Recognition of HapK by a nanobody

A surface that mixes charged side chains, exposed backbone and small nonpolar patches poses a difficult problem: a binder must cover the greasy groups while compensating every polar group that it strips of water. The site considered here, on the REDY-like protein HapK from Atribacterota, spreads these demands over helices, loops, a strand and both ends of the chain shown.

Target sequence: MKQMQVIINLFNLKPGADAEEFKKWSKKVDQRTAPSQKGVYSLKVVELKKNDKGVNYQFAEIIKVLSNEAWEEALKTDEMIEVVKQWGKWGDSSSLVSWYGDLF

Starting nanobody: QVQLQESGGGLVQAGSSLRLACAATGSISNIVVMGWYRQAPGKQRGMVAIILSSGRTKYADSVKGRFTISRDNAKNTVYLQMNSLKPEDTATYYCHARQILEDGNTAEELEYWGQGTQVTVSS

Numbering runs sequentially along each chain and follows no antibody scheme. All structures and binding effects below come from computation, not experiment. Each step makes one or more swaps in the baseline, the best binder so far, and only an improvement is carried forward. Residues belong to the binder unless assigned to the target.

1. Ser53→Gly/Ser54→Asp alters CDR2, where Ser53 hydrogen-bonds with target Arg32 and Ser54 rests against it. The pair is predicted to render the binder neither more nor less potent. Asp54 forms a salt bridge with that arginine, but Gly53 has no lasting contact, and Val32 and Val33 leave target Ser36. The gains and losses may cancel.

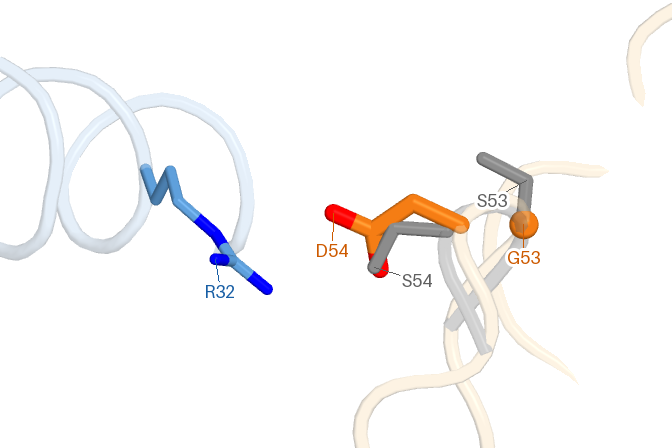
Ser53→Gly/Ser54→Asp beside target Arg32, with the old binder laid onto the new pose, old side chains in gray, new in orange and target residues in blue. Only one of the repeated predictions is pictured each time, with dashes for its possible hydrogen bonds; the text follows the consensus of the predictions, so the two can differ.

2. Ser53→Ile/Ile100→Val replaces the serine bonded to target Arg32 and shortens a CDR3 residue lying on target Pro35 and Tyr41. The variant is expected to bind less avidly than the baseline. No reliable model of the complex emerges, so contacts cannot explain the loss.

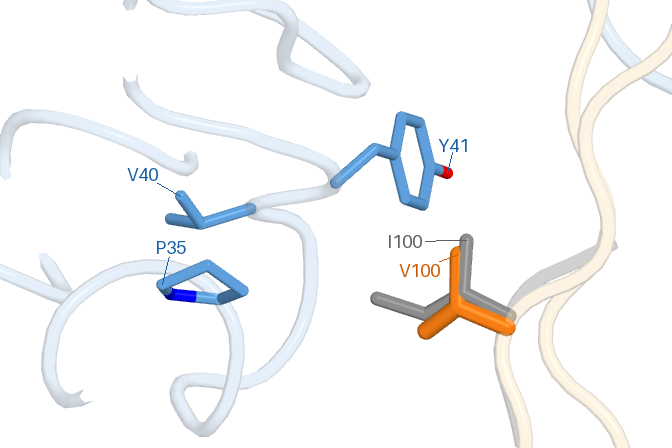
Ile100→Val with target Pro35, Val40 and Tyr41.

3. Leu101→Ser/Asn105→Ile changes CDR3. Leu101 only grazes target Met1, whereas Asn105 pairs backbone to backbone with target Met4 and lies against target Leu103 and Phe104. Where these swaps are made, predicted affinity climbs, and both enter the baseline. The new residues keep the same partners. Isoleucine plausibly suits the nonpolar patch better than an amide does, although this step does not separate the swaps.

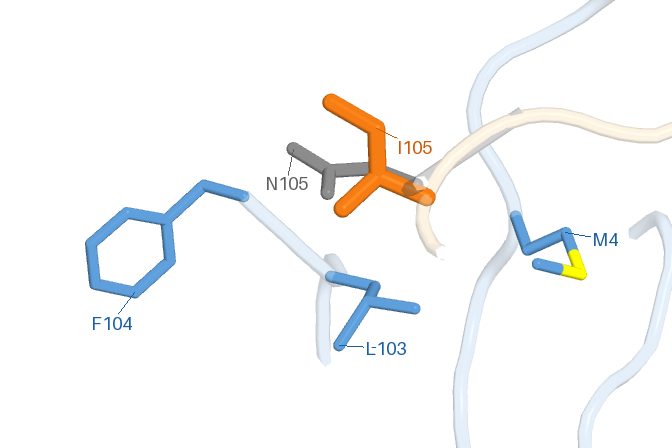
Asn105→Ile with target Met4, Leu103 and Phe104.

4. Ile100→Lys/Asp103→Ile puts a charge on the residue touching target Pro35 and Tyr41, and removes one beside target Met1. Engineered into the baseline, the pair loosens modelled binding. Lys100 hydrogen-bonds to the backbone of target Pro35, Gln37 and Val40, Ile103 stays on target Met1, and Val32 disengages. The new bonds may not repay the cost of dehydrating a lysine, but either swap could be responsible.

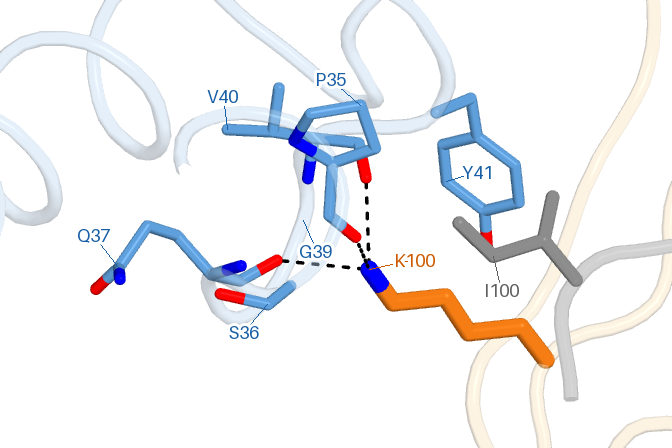
Ile100→Lys with target Pro35, Gln37, Val40 and Tyr41.

5. Arg56→Tyr/Glu102→Val/Thr106→Tyr spans CDR2 and CDR3. Arg56 touches target Glu79 and Glu82, Glu102 forms a salt bridge with target Lys64, and Thr106 lies along target Met1, Lys2 and Gln3. Grafting the trio onto the baseline improves its predicted grip, and all three are kept. Tyr56 retains target Glu79, Val102 gives up the bridge, and Ser54 gains a hydrogen bond to target Thr33. Tyr106 meets the same residues as threonine did, perhaps covering them more fully, though the gain belongs to the set.

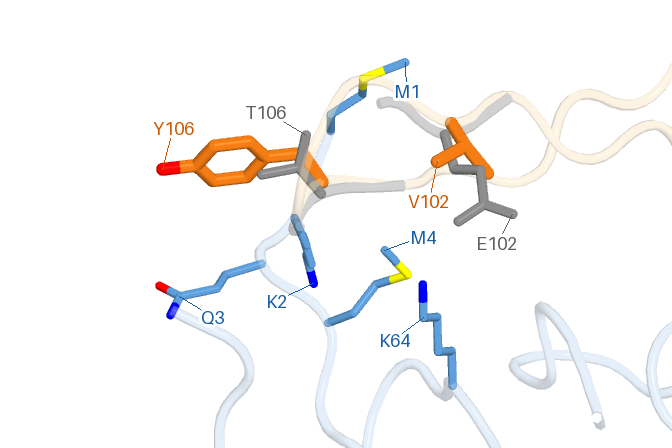
Thr106→Tyr and Glu102→Val with target Met1 to Met4 and Lys64.

6. Ala107→Tyr enlarges a CDR3 residue that pairs with the backbone of target Lys2 and nestles against target Met4 and Tyr41. Once it is introduced, the nanobody becomes a far weaker binder in the model. Tyr107 keeps those contacts and also reaches target Gly39 and Leu66, while Val32 leaves target Pro35 and Ser36. The ring probably takes up room that a close fit cannot spare.

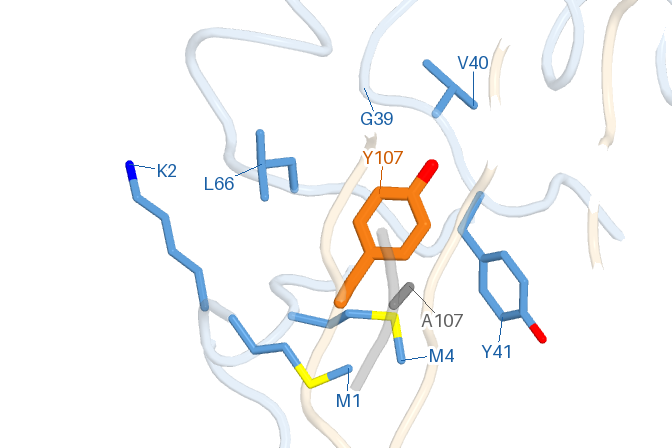
Ala107→Tyr with target Lys2, Met4, Gly39, Tyr41 and Leu66.

7. Ile105→Thr places a hydroxyl where isoleucine contacts target Gln3, Leu103 and Phe104. The swap is predicted to render the binder less potent. Thr105 retains the backbone bond to target Met4 and both nonpolar neighbours, but loses the glutamine. As both side chains are β-branched, the loss suggests that nonpolar surface matters here.

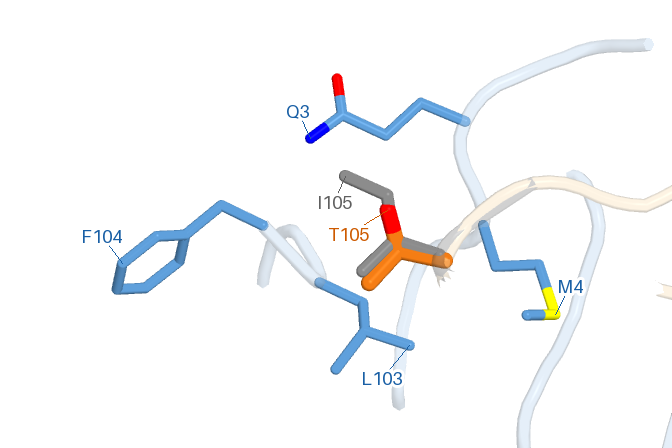
Ile105→Thr with target Gln3, Met4, Leu103 and Phe104.

8. Val32→Ile/Ile100→Val/Ser101→Asp involves CDR1 and CDR3. Val32 sits on target Pro35 and Ser36, with a backbone hydrogen bond to the latter; Ile100 touches target Pro35 and Tyr41; Ser101 brushes target Met1. The variant is expected to bind far less avidly than the baseline. Ile32 and Val100 meet only target Ser36, Asp101 finds no stable partner, and Ser53 loses its bond to the backbone of target Arg32. The reshaped loops appear to seat poorly, with no single swap identifiable as the cause.

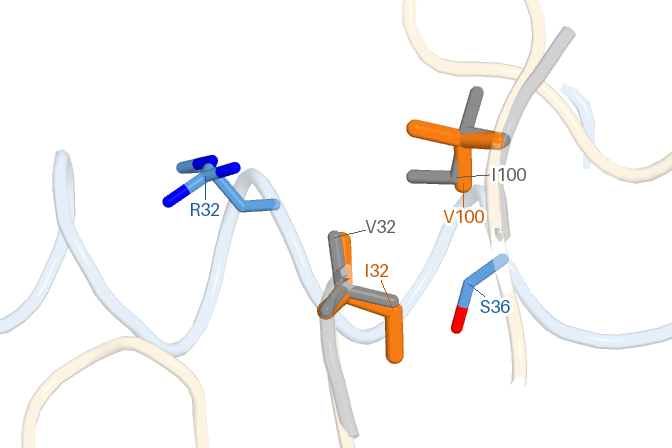
Val32→Ile and Ile100→Val with target Arg32 and Ser36, the old binder laid onto the new pose.

9. Val33→Leu/Tyr56→Glu/Ile100→Tyr replaces residues that touch, respectively, target Ser36, target Glu79, and target Pro35 and Tyr41. Where these swaps are made, computed affinity slips. The binder shifts: Leu33 and Val32 disengage, Glu56 moves to target Arg32, and Glu111 pairs with target Lys38. Tyr100 bonds to the backbone of target Val40 and leans on target Tyr41 and Leu66. Its bulk, or repulsion between Glu56 and target Glu79, could drive the rearrangement.

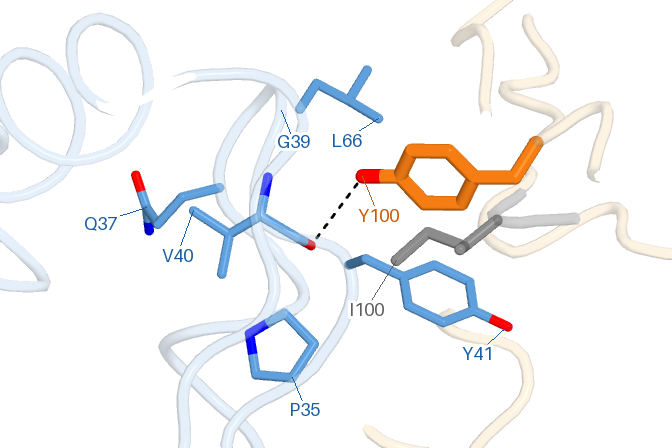
Ile100→Tyr with target Pro35, Val40, Tyr41 and Leu66.

10. Ser53→Phe/Ser54→Asn enlarges the serines that hydrogen-bond to target Arg32 and Thr33, respectively. Engineered into the baseline, the pair greatly loosens predicted binding. Phe53 finds no settled contact, and Asn54 takes over bonding to the arginine while losing the threonine. The phenyl ring seems to add bulk without useful burial, although the asparagine may share the blame.

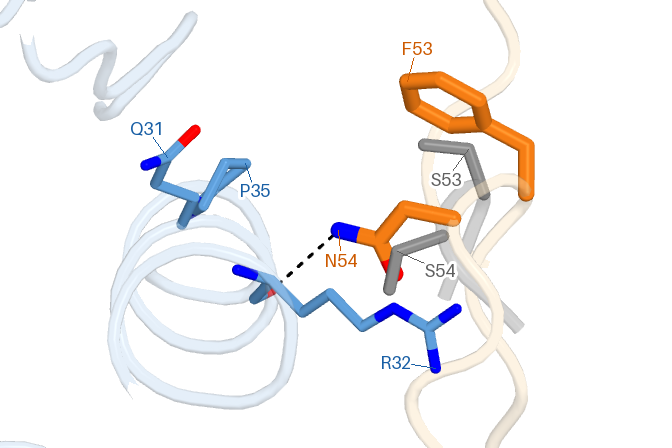
Ser53→Phe/Ser54→Asn with target Gln31, Arg32 and Pro35, the old binder laid onto the new pose.

11. Lys58→Arg/Ile105→Trp changes the salt-bridge partner of target Glu79 and the residue covering target Leu103 and Phe104. Grafting both onto the baseline sharply loosens its predicted grip. The binder cannot be placed with confidence. An oversized indole is a reasonable suspect, but there are no contacts to confirm it.

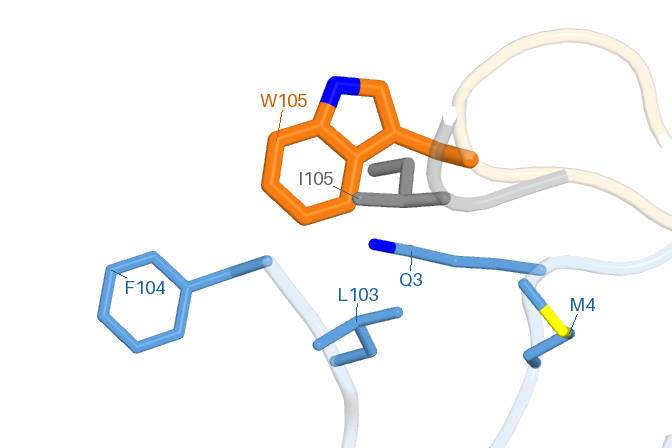
Ile105→Trp with target Gln3, Met4, Leu103 and Phe104.

12. Tyr106→Phe removes the hydroxyl from the ring lying along target Met1, Lys2 and Gln3. Once it is introduced, the nanobody is computed to be neither a tighter nor a weaker binder, and tyrosine stays. Phe106 covers the same residues, which suggests that the hydroxyl contributes little.

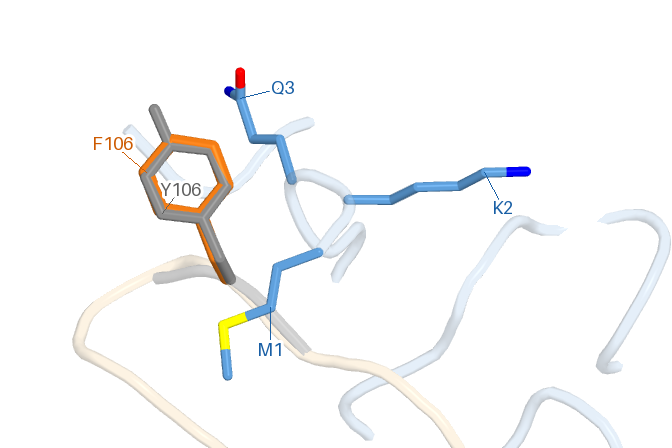
Tyr106→Phe with target Met1, Lys2 and Gln3.

13. Tyr106→Thr returns the original residue to that same stretch of the target. The reversal is predicted to render the binder less potent. Thr106 touches target Met1 and Lys2 but misses target Gln3, and Ser53 loses a backbone bond to target Arg32. Read with step 12, this points to the ring as the useful feature and supports a role for Tyr106 in the gain at step 5.

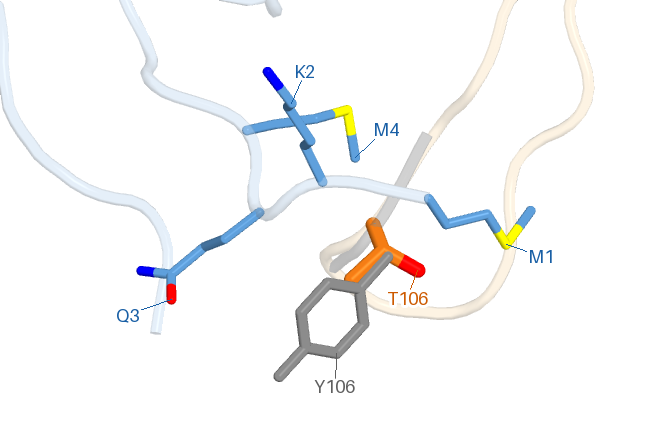
Tyr106→Thr with target Met1 to Met4.

14. Ser54→Trp replaces a small residue that touches target Arg32 and hydrogen-bonds to target Thr33. The variant is expected to bind much less avidly than the baseline. Trp54 still bonds to the threonine and reaches target Val29, but Val32, Val33 and Ser53 all lose interactions. The indole probably props the neighbouring loops away from the helical surface.

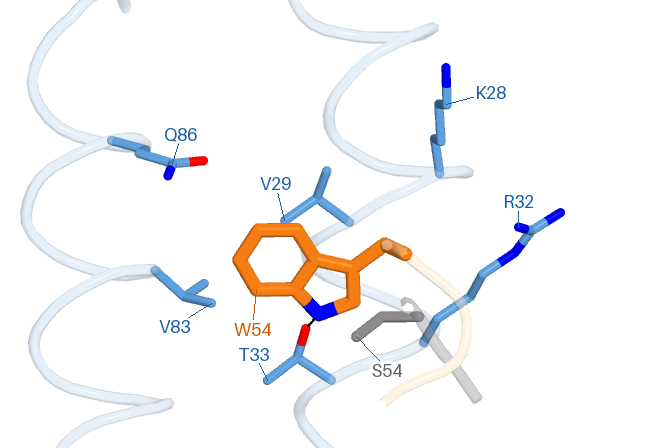
Ser54→Trp with target Val29, Arg32 and Thr33.

15. Glu109→Phe exchanges a CDR3 carboxylate that hydrogen-bonds to the backbone of target Gly39 and lies against target Lys38 and Tyr41. Where this swap is made, predicted affinity falls steeply. Phe109 spreads over target Lys38 to Tyr41, but the hydrogen bond is gone. Covering a polar backbone group without satisfying it is likely costly, as may be the loss of negative charge near the lysine.

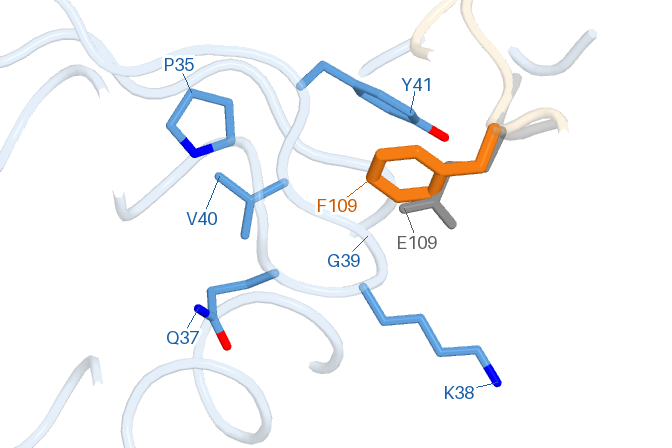
Glu109→Phe with target Lys38, Gly39, Val40 and Tyr41.

16. Leu52→Lys introduces a charge at a CDR2 position resting on target Ser36 and Glu79. Engineered into the baseline, the swap tightens predicted binding and is retained. Lys52 keeps both neighbours and adds a salt bridge to the glutamate, the probable source of the gain. Arg98, Ile100 and Val102 gain contact with target Lys38, Val40 and Tyr41, respectively. Val32 leaves target Pro35 and Ser36, so its release alone is unlikely to explain the earlier losses.

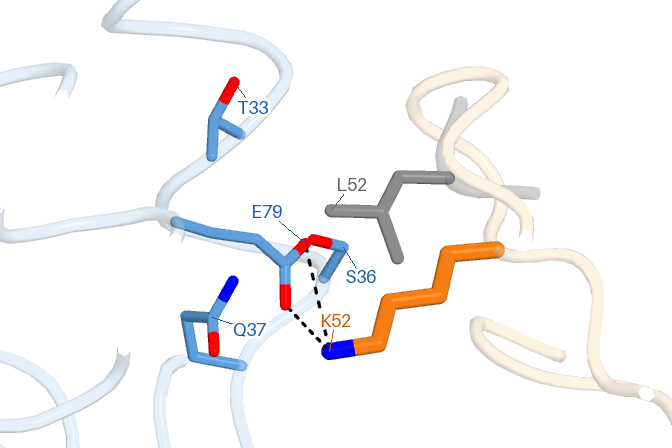
Leu52→Lys with target Thr33, Ser36, Gln37 and Glu79.

17. Tyr56→Ile/Val102→Ile/Gly104→Glu alters the residues on target Glu79 and Tyr41, along with a glycine that skims target Met4. Grafting the set onto the baseline greatly loosens its modelled grip. Ile56 stays on the glutamate, Ile102 and Glu104 scarcely reach the target, and Ile100 loses target Val40. Other interactions return, including the bridge from Lys58 to target Glu79, so contacts explain the drop poorly. The loop may need the flexibility of glycine.

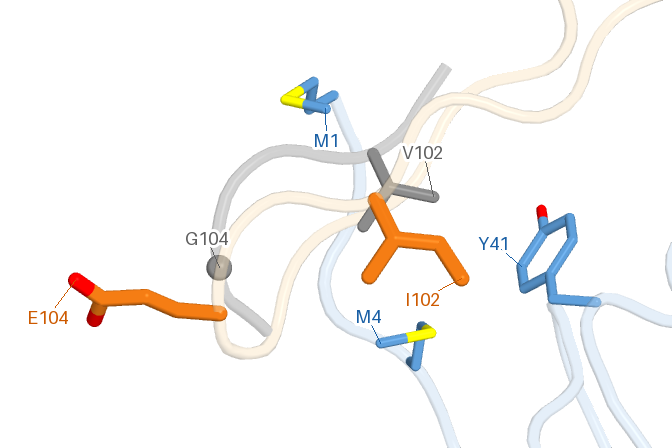
Val102→Ile and Gly104→Glu with target Met1, Met4 and Tyr41.

18. Ile105→Leu moves the branch point of the side chain on target Leu103 and Phe104. Once it is introduced, the nanobody is predicted to become a weaker binder. Leu105 keeps these partners and the backbone bond to target Met4, so the contacts reveal no cause. β-Branching may favor the extended conformation that such pairing requires.

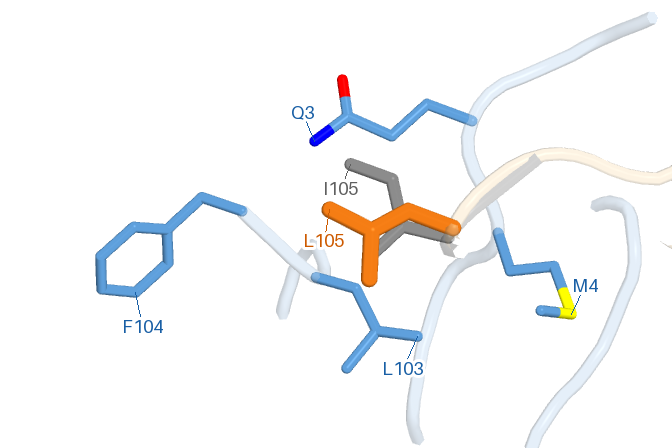
Ile105→Leu with target Gln3, Met4, Leu103 and Phe104.

19. Ser54→Gln/Tyr106→Glu replaces a serine now only skirting target Arg32, Thr33, Ser36 and Glu79, and the ring on target Met1, Lys2 and Gln3. The pair is predicted to render the binder less potent. Gln54 lies against target Arg32 and hydrogen-bonds to target Ser36 and Glu79, while Glu106 loses target Gln3. Removal of the ring may outweigh the new bonds, in keeping with step 13, though neither swap is tested alone.

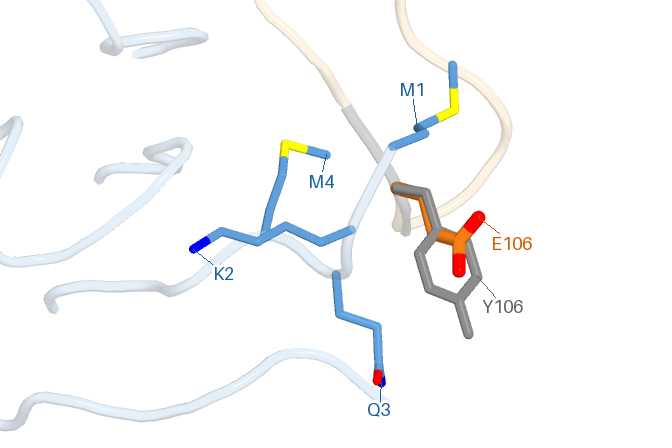
Tyr106→Glu with target Met1 to Met4.

The best design is the baseline from step 16, which carries Leu52→Lys/Arg56→Tyr/Leu101→Ser/Glu102→Val/Asn105→Ile/Thr106→Tyr. It is predicted to bind far better than the starting nanobody, and its interface is modelled with moderate confidence.

Final sequence: QVQLQESGGGLVQAGSSLRLACAATGSISNIVVMGWYRQAPGKQRGMVAIIKSSGYTKYADSVKGRFTISRDNAKNTVYLQMNSLKPEDTATYYCHARQISVDGIYAEELEYWGQGTQVTVSS

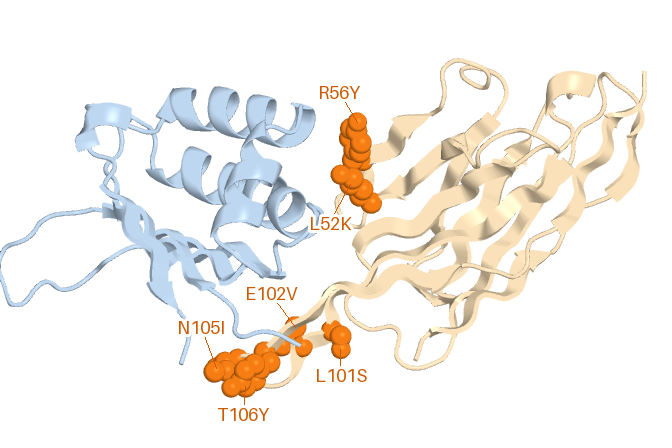
The whole final complex, with the target in pale blue, the binder in pale orange and side chains that differ from the start as orange spheres.

The predictions favor a binder whose CDR3 runs along the target's N terminus, with the backbones of residues 105 and 107 paired to target Met4 and Lys2. Position 105 does best with isoleucine, which is both nonpolar and β-branched; threonine and leucine each offer only part of that combination. Position 106 prefers an aromatic ring, with or without a hydroxyl, and position 107 favors alanine over a bulky ring.

Across target Ser36 to Tyr41, the modelled interface rests on Arg98 and Glu109, which hydrogen-bond to backbone, and on Ile100 and Val102, which supply nonpolar contact. Every variant that replaces Ile100 fares worse, though always alongside other swaps. In CDR2, the predictions favor lysine at position 52, facing target Glu79 with Tyr56 nearby, and small residues at positions 53 and 54.

The changes to avoid are large rings at positions 54 and 107, loss of the ring at 106, and a nonpolar replacement for Glu109. On this surface, a side chain that reaches more of the target can still lower predicted affinity, apparently when it crowds its neighbours or leaves a polar group without a partner.